The target is a transcriptional regulator from Alphaproteobacteria.

Target sequence: MLSGIQIKMARSALDWSLKDLADACGLSEKTIRRLESERMIQSTTVKTLTLVKSTLEAAGIEFLGTPDDRPGIRIGRPSSKCE

Starting nanobody binder, numbered sequentially along the chain: QVQLVESGGGLVQAGGTLKLSCAASGSISSFIALAWYRQAPGKQRELVASIGIVGNTVYADSVKGRFTISKDNAENTLYLRMNSLKPEDTAVYYCKAKYLFGGVREDYWGQGTQVTVSS

Computed backbone of the complex, before any changes:
């Protein structure tokens, strides 16, 4: 479960534009903007939220908390277990 | 500075198959997205297929079910397998890589490879 602000935090921490995140996910900028505007992301498909979350995690973001309890992020290394 | 070189284009009859390759001079695992675009004469360059950092794929409606994008990080190569080719698939096909590192945003393009599908 993510909030839109957590996605925006993650994208900003990576210095990614809306277009950069959209391209990485294979989604439209409109879709990303919509997700970022929601306090608690209500997804009619788990796939869209999961795709955005896993993309940002692969780029080095760790999501913390929940939309209702200290929503945040931690910046780590891009996804590579053999570091 | 990454160079992309496409290969595998050519002349093929309708219904035929081609496999395009795009060799990168550096690691492709650091690109946030890799894609194939095509441009027919007199038309704008259009997205054919893309593959993201987690392996997610996107296809233009006109090629779904016929084309398959894939990548090989060990060989630093992006692929496009094209089946059931039609004359309307005739175009120059371009490889694109989108890089983001240390605040740098770069799009890299190959020089293109011609695909011609005869009826």
């Amino acid at each position: 479960m993510l909030s839109g602000i957590q996605i925006k935090m993650a994208r900003s921490a990576l210095d990614w534009s809306l277009k950069d995140l959209a391209d990485a996910c294979g989604l439209s900028e409109k879709t990303i903007r919509r997700l970022e505007s929601e306090r608690m992301i209500q997804s009619t498909t788990v796939k869209t939220l999961t795709l955005v979350k896993s993309t940002l995690e692969a780029a080095g973001i760790e999501f913390l908390g929940t939309p209702d309890d200290r929503p945040g992020i931690r910046i780590g290394r891009p996804s590579s277990k053999c570091e | 500075q990454v160079q992309l070189v496409e290969s595998g284009g050519g002349l093929v009859q309708a219904g035929g198959t081609l496999k395009l390759s795009c060799a990168a001079s550096g690691s492709i695992s650091s690109f946030i997205a890799l894609a194939w675009y095509r441009q027919a004469p007199g038309k704008q360059r259009e997205l054919v297929a893309s593959i993201g950092i987690v392996g997610n794929t996107v296809y233009a409606d006109s090629v779904k079910g016929r084309f398959t994008i894939s990548k090989d990080n060990a060989e630093n190569t992006l692929y496009l397998r094209m089946n059931s080719l039609k004359p309307e698939d005739t175009a120059v096909y371009y490889c694109k890589a989108k890089y983001l590192f240390g605040g740098v945003r770069e799009d890299y393009w190959g020089q293109g490879t011609q695909v011609t599908v005869s009826s």

Every structure and outcome below was computed, and none has been confirmed by experiment.

## Round 1: L100A

L100A shortened a CDR3 leucine that rested against the target's Trp16. Predicted binding improved, and the variant became the parent sequence. Ala100 made a backbone hydrogen bond to Trp16. Elsewhere, binder Ala33 met target Asp23, and binder Ile53 gained packing and a backbone hydrogen bond with target Ala24. Removing bulk probably let the binder sit closer.

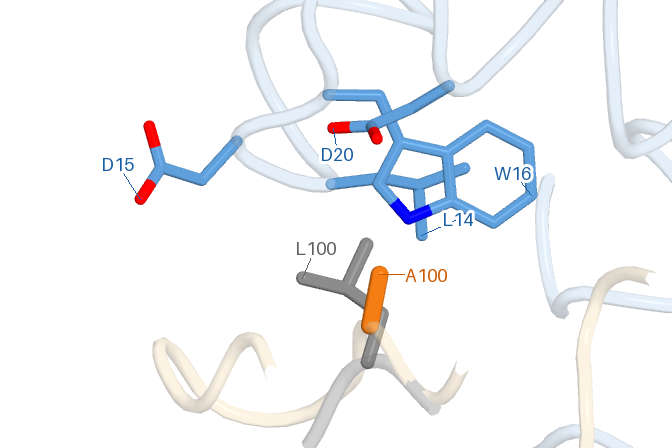
L100A, with the old side chain in gray, the new one in orange, and target Leu14, Asp15, Trp16 and Asp20 in blue. Throughout, dashed lines are the polar contacts of just the one model drawn; only those that persist from model to model count as bonds in the text.

## Round 2: R105P

R105P replaced a CDR3 arginine that formed a salt bridge with target Asp20 and hydrogen-bonded to the backbone of target Asp15. The predicted effect on binding was neutral, so the parent sequence stayed. Pro105 lay against target Trp16 and Asp20. Target Asp23 gained a salt bridge to binder Lys96 but also a like-charged neighbor in binder Asp107, while some CDR1 and CDR2 contacts lapsed. Gains and losses may have cancelled.

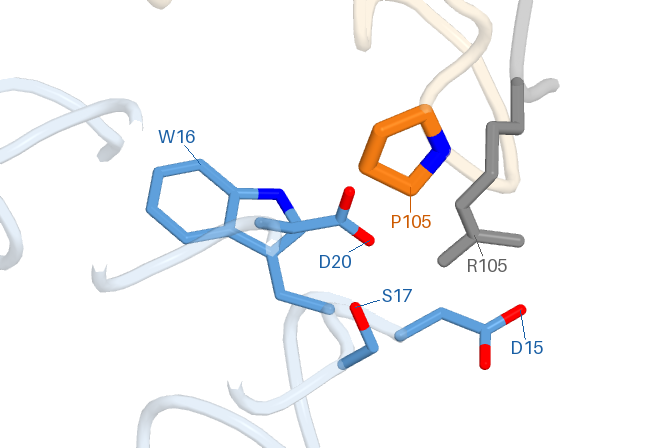
R105P beside target Asp15, Trp16, Ser17 and Asp20.

## Round 3: A33I

A33I enlarged a CDR1 alanine that touched target Asp23. In the model, this left the binder worse at binding, and it was dropped. Ile33 still met Asp23, but the pose shifted. Binder Ile53 lost its hold on target Ala24 and reached Ala58, while binder Asn56 lost its hydrogen bond to the backbone of target Gly26. The extra bulk likely pushed CDR2 out of place.

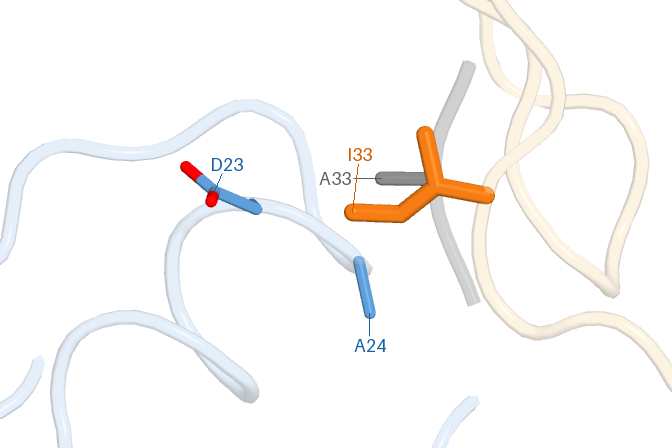
A33I beside target Asp23 and Ala24.

## Round 4: T57A

T57A trimmed a CDR2 threonine that had no consistent contact with the target. Computed binding improved, and the change joined the parent sequence. Ala57 only grazed target Gly26, while binder Val58 and Lys98 lost their packing against target Gly26 and Asp20, respectively. These contacts do not explain the gain, though a smaller residue may have suited the loop's shape.

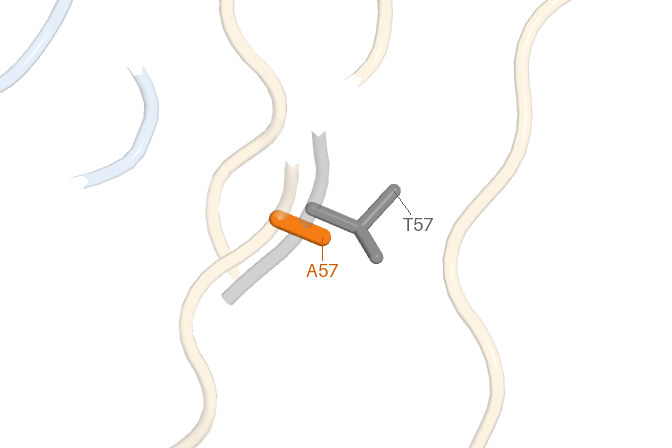
T57A, with no target residue near enough to be drawn.

## Round 5: D107N

D107N removed the charge from a CDR3 aspartate that made no lasting target contact. The prediction for binding was neutral, and the change was not kept. Asn107 also stayed clear of the target, suggesting that this charge mattered little.

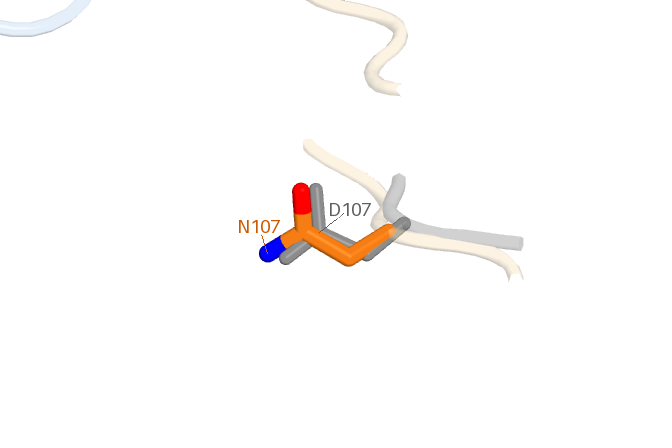
D107N, with no target residue within drawing range.

## Round 6: I32P

I32P put proline in place of a CDR1 isoleucine that sat against target Trp16 and Asp20. The modelled binder appeared far worse at binding, so Ile32 stayed. The variant could not be placed reliably on the target, leaving its contacts unknown. Losing isoleucine's nonpolar bulk was a plausible cause, perhaps compounded by proline's constraint on the backbone.

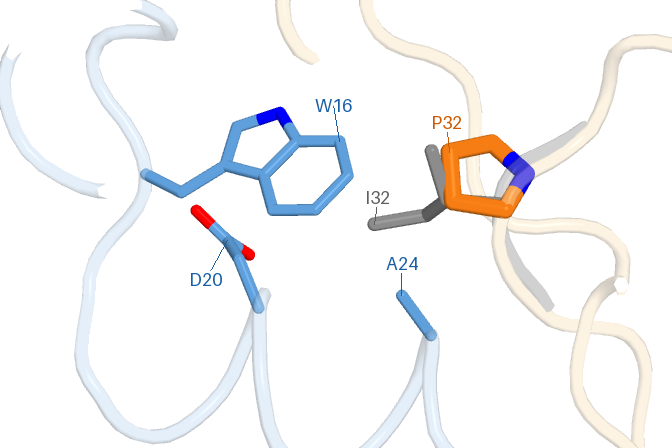
I32P laid onto the parent's pose, beside target Trp16, Asp20 and Ala24.

## Round 7: I53L

I53L rearranged a CDR2 side chain that touched target Ala24 and Thr55, at a position also bonded to Ala24 backbone to backbone. Predicted binding held, and the parent sequence was unchanged. Leu53 kept the hydrogen bond and the Thr55 contact, but traded packing on Ala24 for target Ala58 and Ala59. This largely nonpolar patch seemed to accept either isomer.

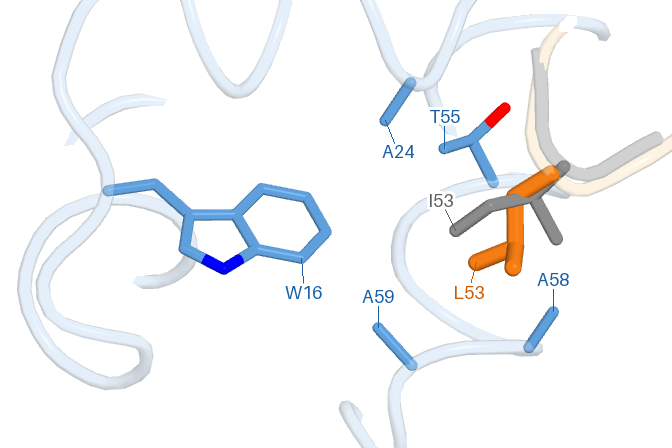
I53L among target Trp16, Ala24, Thr55, Ala58 and Ala59.

## Round 8: A33S and G55D

A33S added a hydroxyl to the CDR1 alanine touching target Asp23, and G55D put an acid in place of a CDR2 glycine with no regular target contact. The pair was predicted to be unfavorable for binding and was set aside. Ser33 still touched Asp23, Asp55 found no stable partner, and binder Val58 regained its packing on target Gly26. The contacts do not account for the decline, and neither change was tested alone.

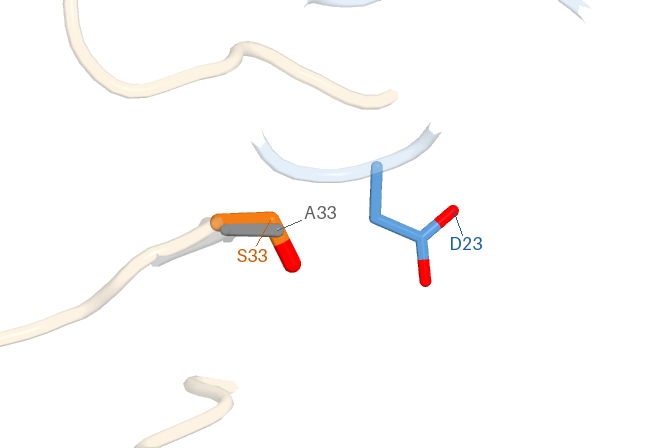
A33S beside target Asp23.

## Round 9: I53W

I53W introduced a large aromatic ring where the binder's isoleucine met target Ala24 and Thr55. In the model, the variant appeared to bind worse, and Ile53 was retained. Trp53 kept the backbone hydrogen bond to Ala24 but packed against target Ala58 and Ala59 instead, and binder Val58 again met target Gly26. Leucine had reached Ala58 and Ala59 without penalty, so the ring's bulk or the loss of Thr55 was the likelier problem.

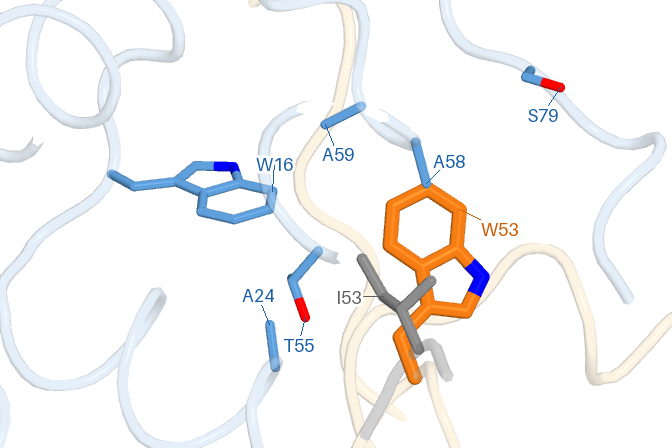
I53W among target Trp16, Ala24, Thr55, Ala58 and Ala59.

## Round 10: G103L

G103L added a side chain at a CDR3 glycine that had no persistent target contact. Computed binding worsened, and the change was discarded. Leu103 only brushed target Asp15. A greasy group gains little beside an acid, and the loop may have needed glycine's flexibility.

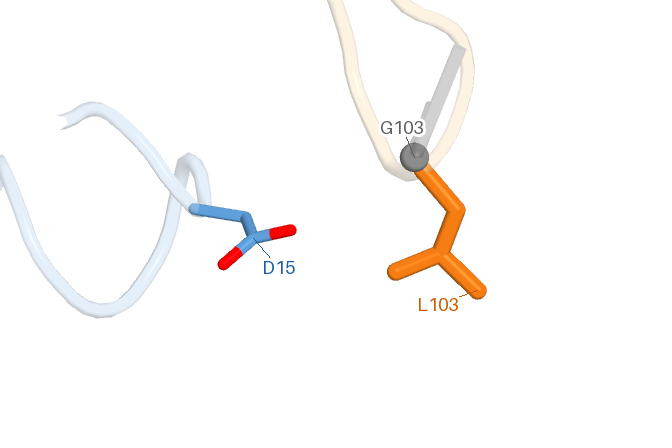
G103L beside target Asp15.

## Round 11: K98P

K98P removed the CDR3 lysine that formed salt bridges with target Asp20 and Asp23. The predicted effect on binding was strongly unfavorable, and Lys98 stayed. No dependable bound arrangement emerged. Proline cannot pair with these acids on the target's helix and may also have distorted the base of CDR3, so charge and backbone effects could not be separated.

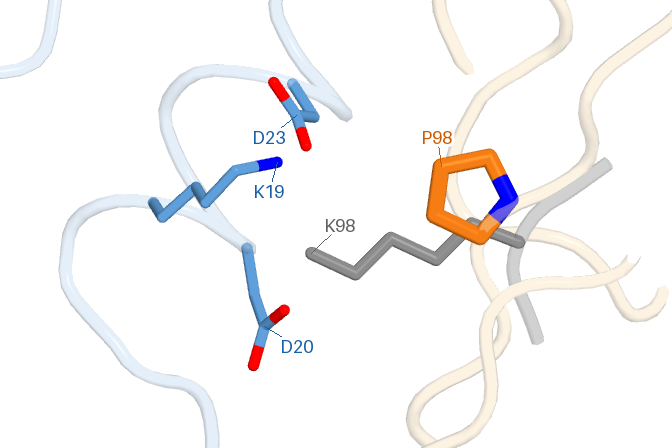
K98P beside target Lys19, Asp20 and Asp23.

## Round 12: F101E

F101E put an acid in place of a CDR3 phenylalanine that lay against target Trp16 and Ala59. The modelled binder came out worse at binding, and the parent sequence stood. Glu101 made no sustained target contact, although binder Val58 recovered its packing on target Gly26. A charged side chain was probably a poor substitute for a ring covering this hydrophobic surface.

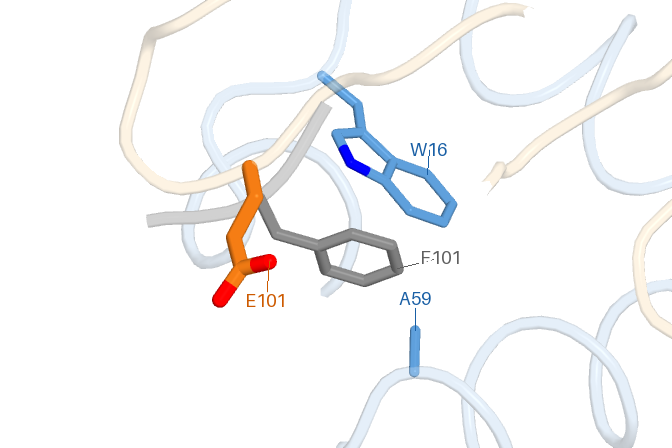
F101E beside target Trp16 and Ala59.

## Round 13: I32T

I32T placed a smaller, more polar residue where the binder's isoleucine touched target Trp16 and Asp20. Predicted binding worsened sharply, and the change was rejected. Thr32 kept Trp16 but lost Asp20, and binder Phe101 also came away from Trp16. Threonine branches as isoleucine does, so size and nonpolar character seemed to matter, perhaps by organizing the packing around the tryptophan.

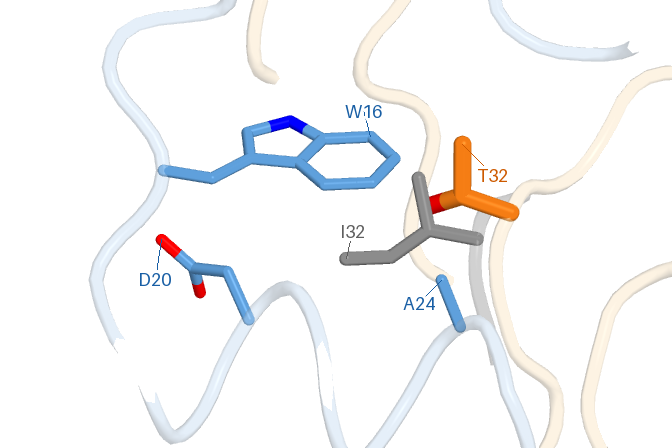
I32T beside target Trp16, Asp20 and Ala24.

## Round 14: I32E

I32E brought a negative charge to the same binder position against target Trp16 and Asp20. The computed call on binding was strongly unfavorable, and isoleucine again remained. The prediction gave no trustworthy placement on the target. Glutamate would likely have spoiled the nonpolar packing and been repelled by Asp20.

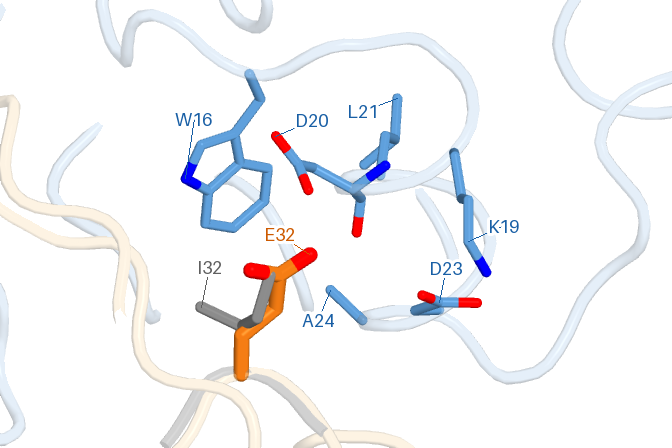
I32E among target Trp16, Lys19, Asp20, Leu21, Asp23 and Ala24.

## Round 15: A57G and V58I

A57G and V58I altered adjacent CDR2 residues that each only skimmed target Gly26. In the model, the pair left the binder better at binding, and both entered the parent sequence. Gly57 remained marginal to the interface, whereas Ile58 lay along the target loop at Gly26, Leu27 and Ser28. Isoleucine's longer reach may have helped, as may glycine's flexibility, but neither contribution was isolated.

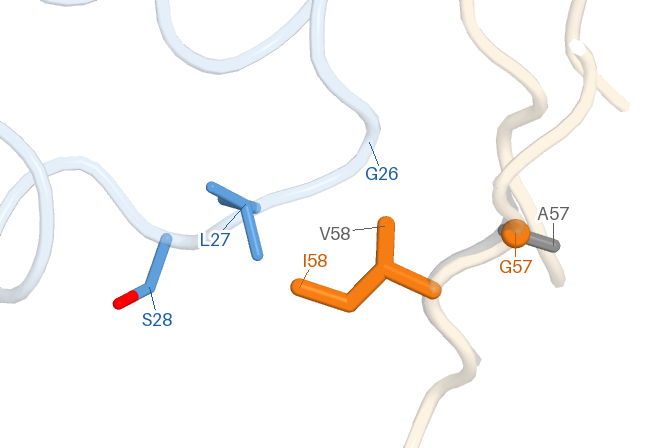
A57G and V58I beside target Gly26, Leu27 and Ser28.

## Round 16: G52L and A100V

G52L enlarged a CDR2 glycine in light contact with the target from Asp23 to Gly26, and A100V enlarged the CDR3 alanine whose backbone bonded to target Trp16. Predicted binding fell steeply, and neither change was kept. The variant had no reliable pose from which to read contacts. Added bulk at either site could have blocked the close approach of the backbones, but the responsible change is unknown.

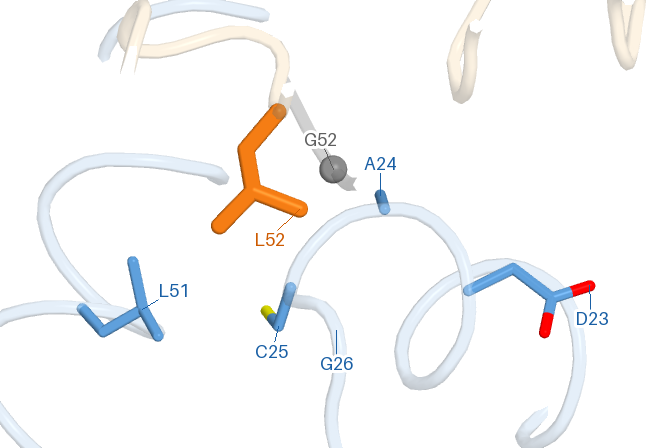
G52L among target Asp23, Ala24, Cys25, Gly26 and Leu51.

## The resulting design

The best design overall came from round 15: QVQLVESGGGLVQAGGTLKLSCAASGSISSFIALAWYRQAPGKQRELVASIGIVGNGIYADSVKGRFTISKDNAENTLYLRMNSLKPEDTAVYYCKAKYAFGGVREDYWGQGTQVTVSS

It carried L100A, T57G (by way of alanine) and V58I. Its predicted binding was far better than that of the starting nanobody, with moderate confidence in the modelled interface.

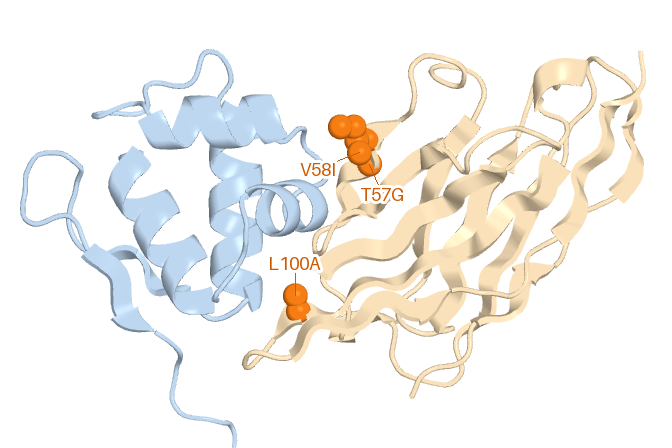
The final complex, with the target in pale blue, the binder in pale orange, and side chains that differ from the start as orange spheres.

## What this target wants

The predictions favor nonpolar cover for target Trp16, supplied by binder Ile32 and Phe101, next to positive charge for the target's acids. Binder Lys98 paired with target Asp20 and Asp23. Binder Arg105 also paired with Asp20, but could be replaced by proline at no evident cost.

In CDR2, they favor a medium aliphatic residue at 53, with its backbone bonded to target Ala24, and Gly57 together with Ile58 along the target's Gly26 to Ser28 loop. Binder Val54 touched target Ser54, and binder Asn56 bonded to the backbone of target Cys25 and Gly26, though neither was varied. Small residues appear to suit the close approaches, with alanine at binder positions 33 and 100 and, less certainly, glycine at 52.

The predictions argue against proline at binder positions 32 or 98, polar or acidic residues at 32, an acid at 101, tryptophan at 53, and bulky side chains at 33 or 103. A33S with G55D, and G52L with A100V, were disfavored as pairs.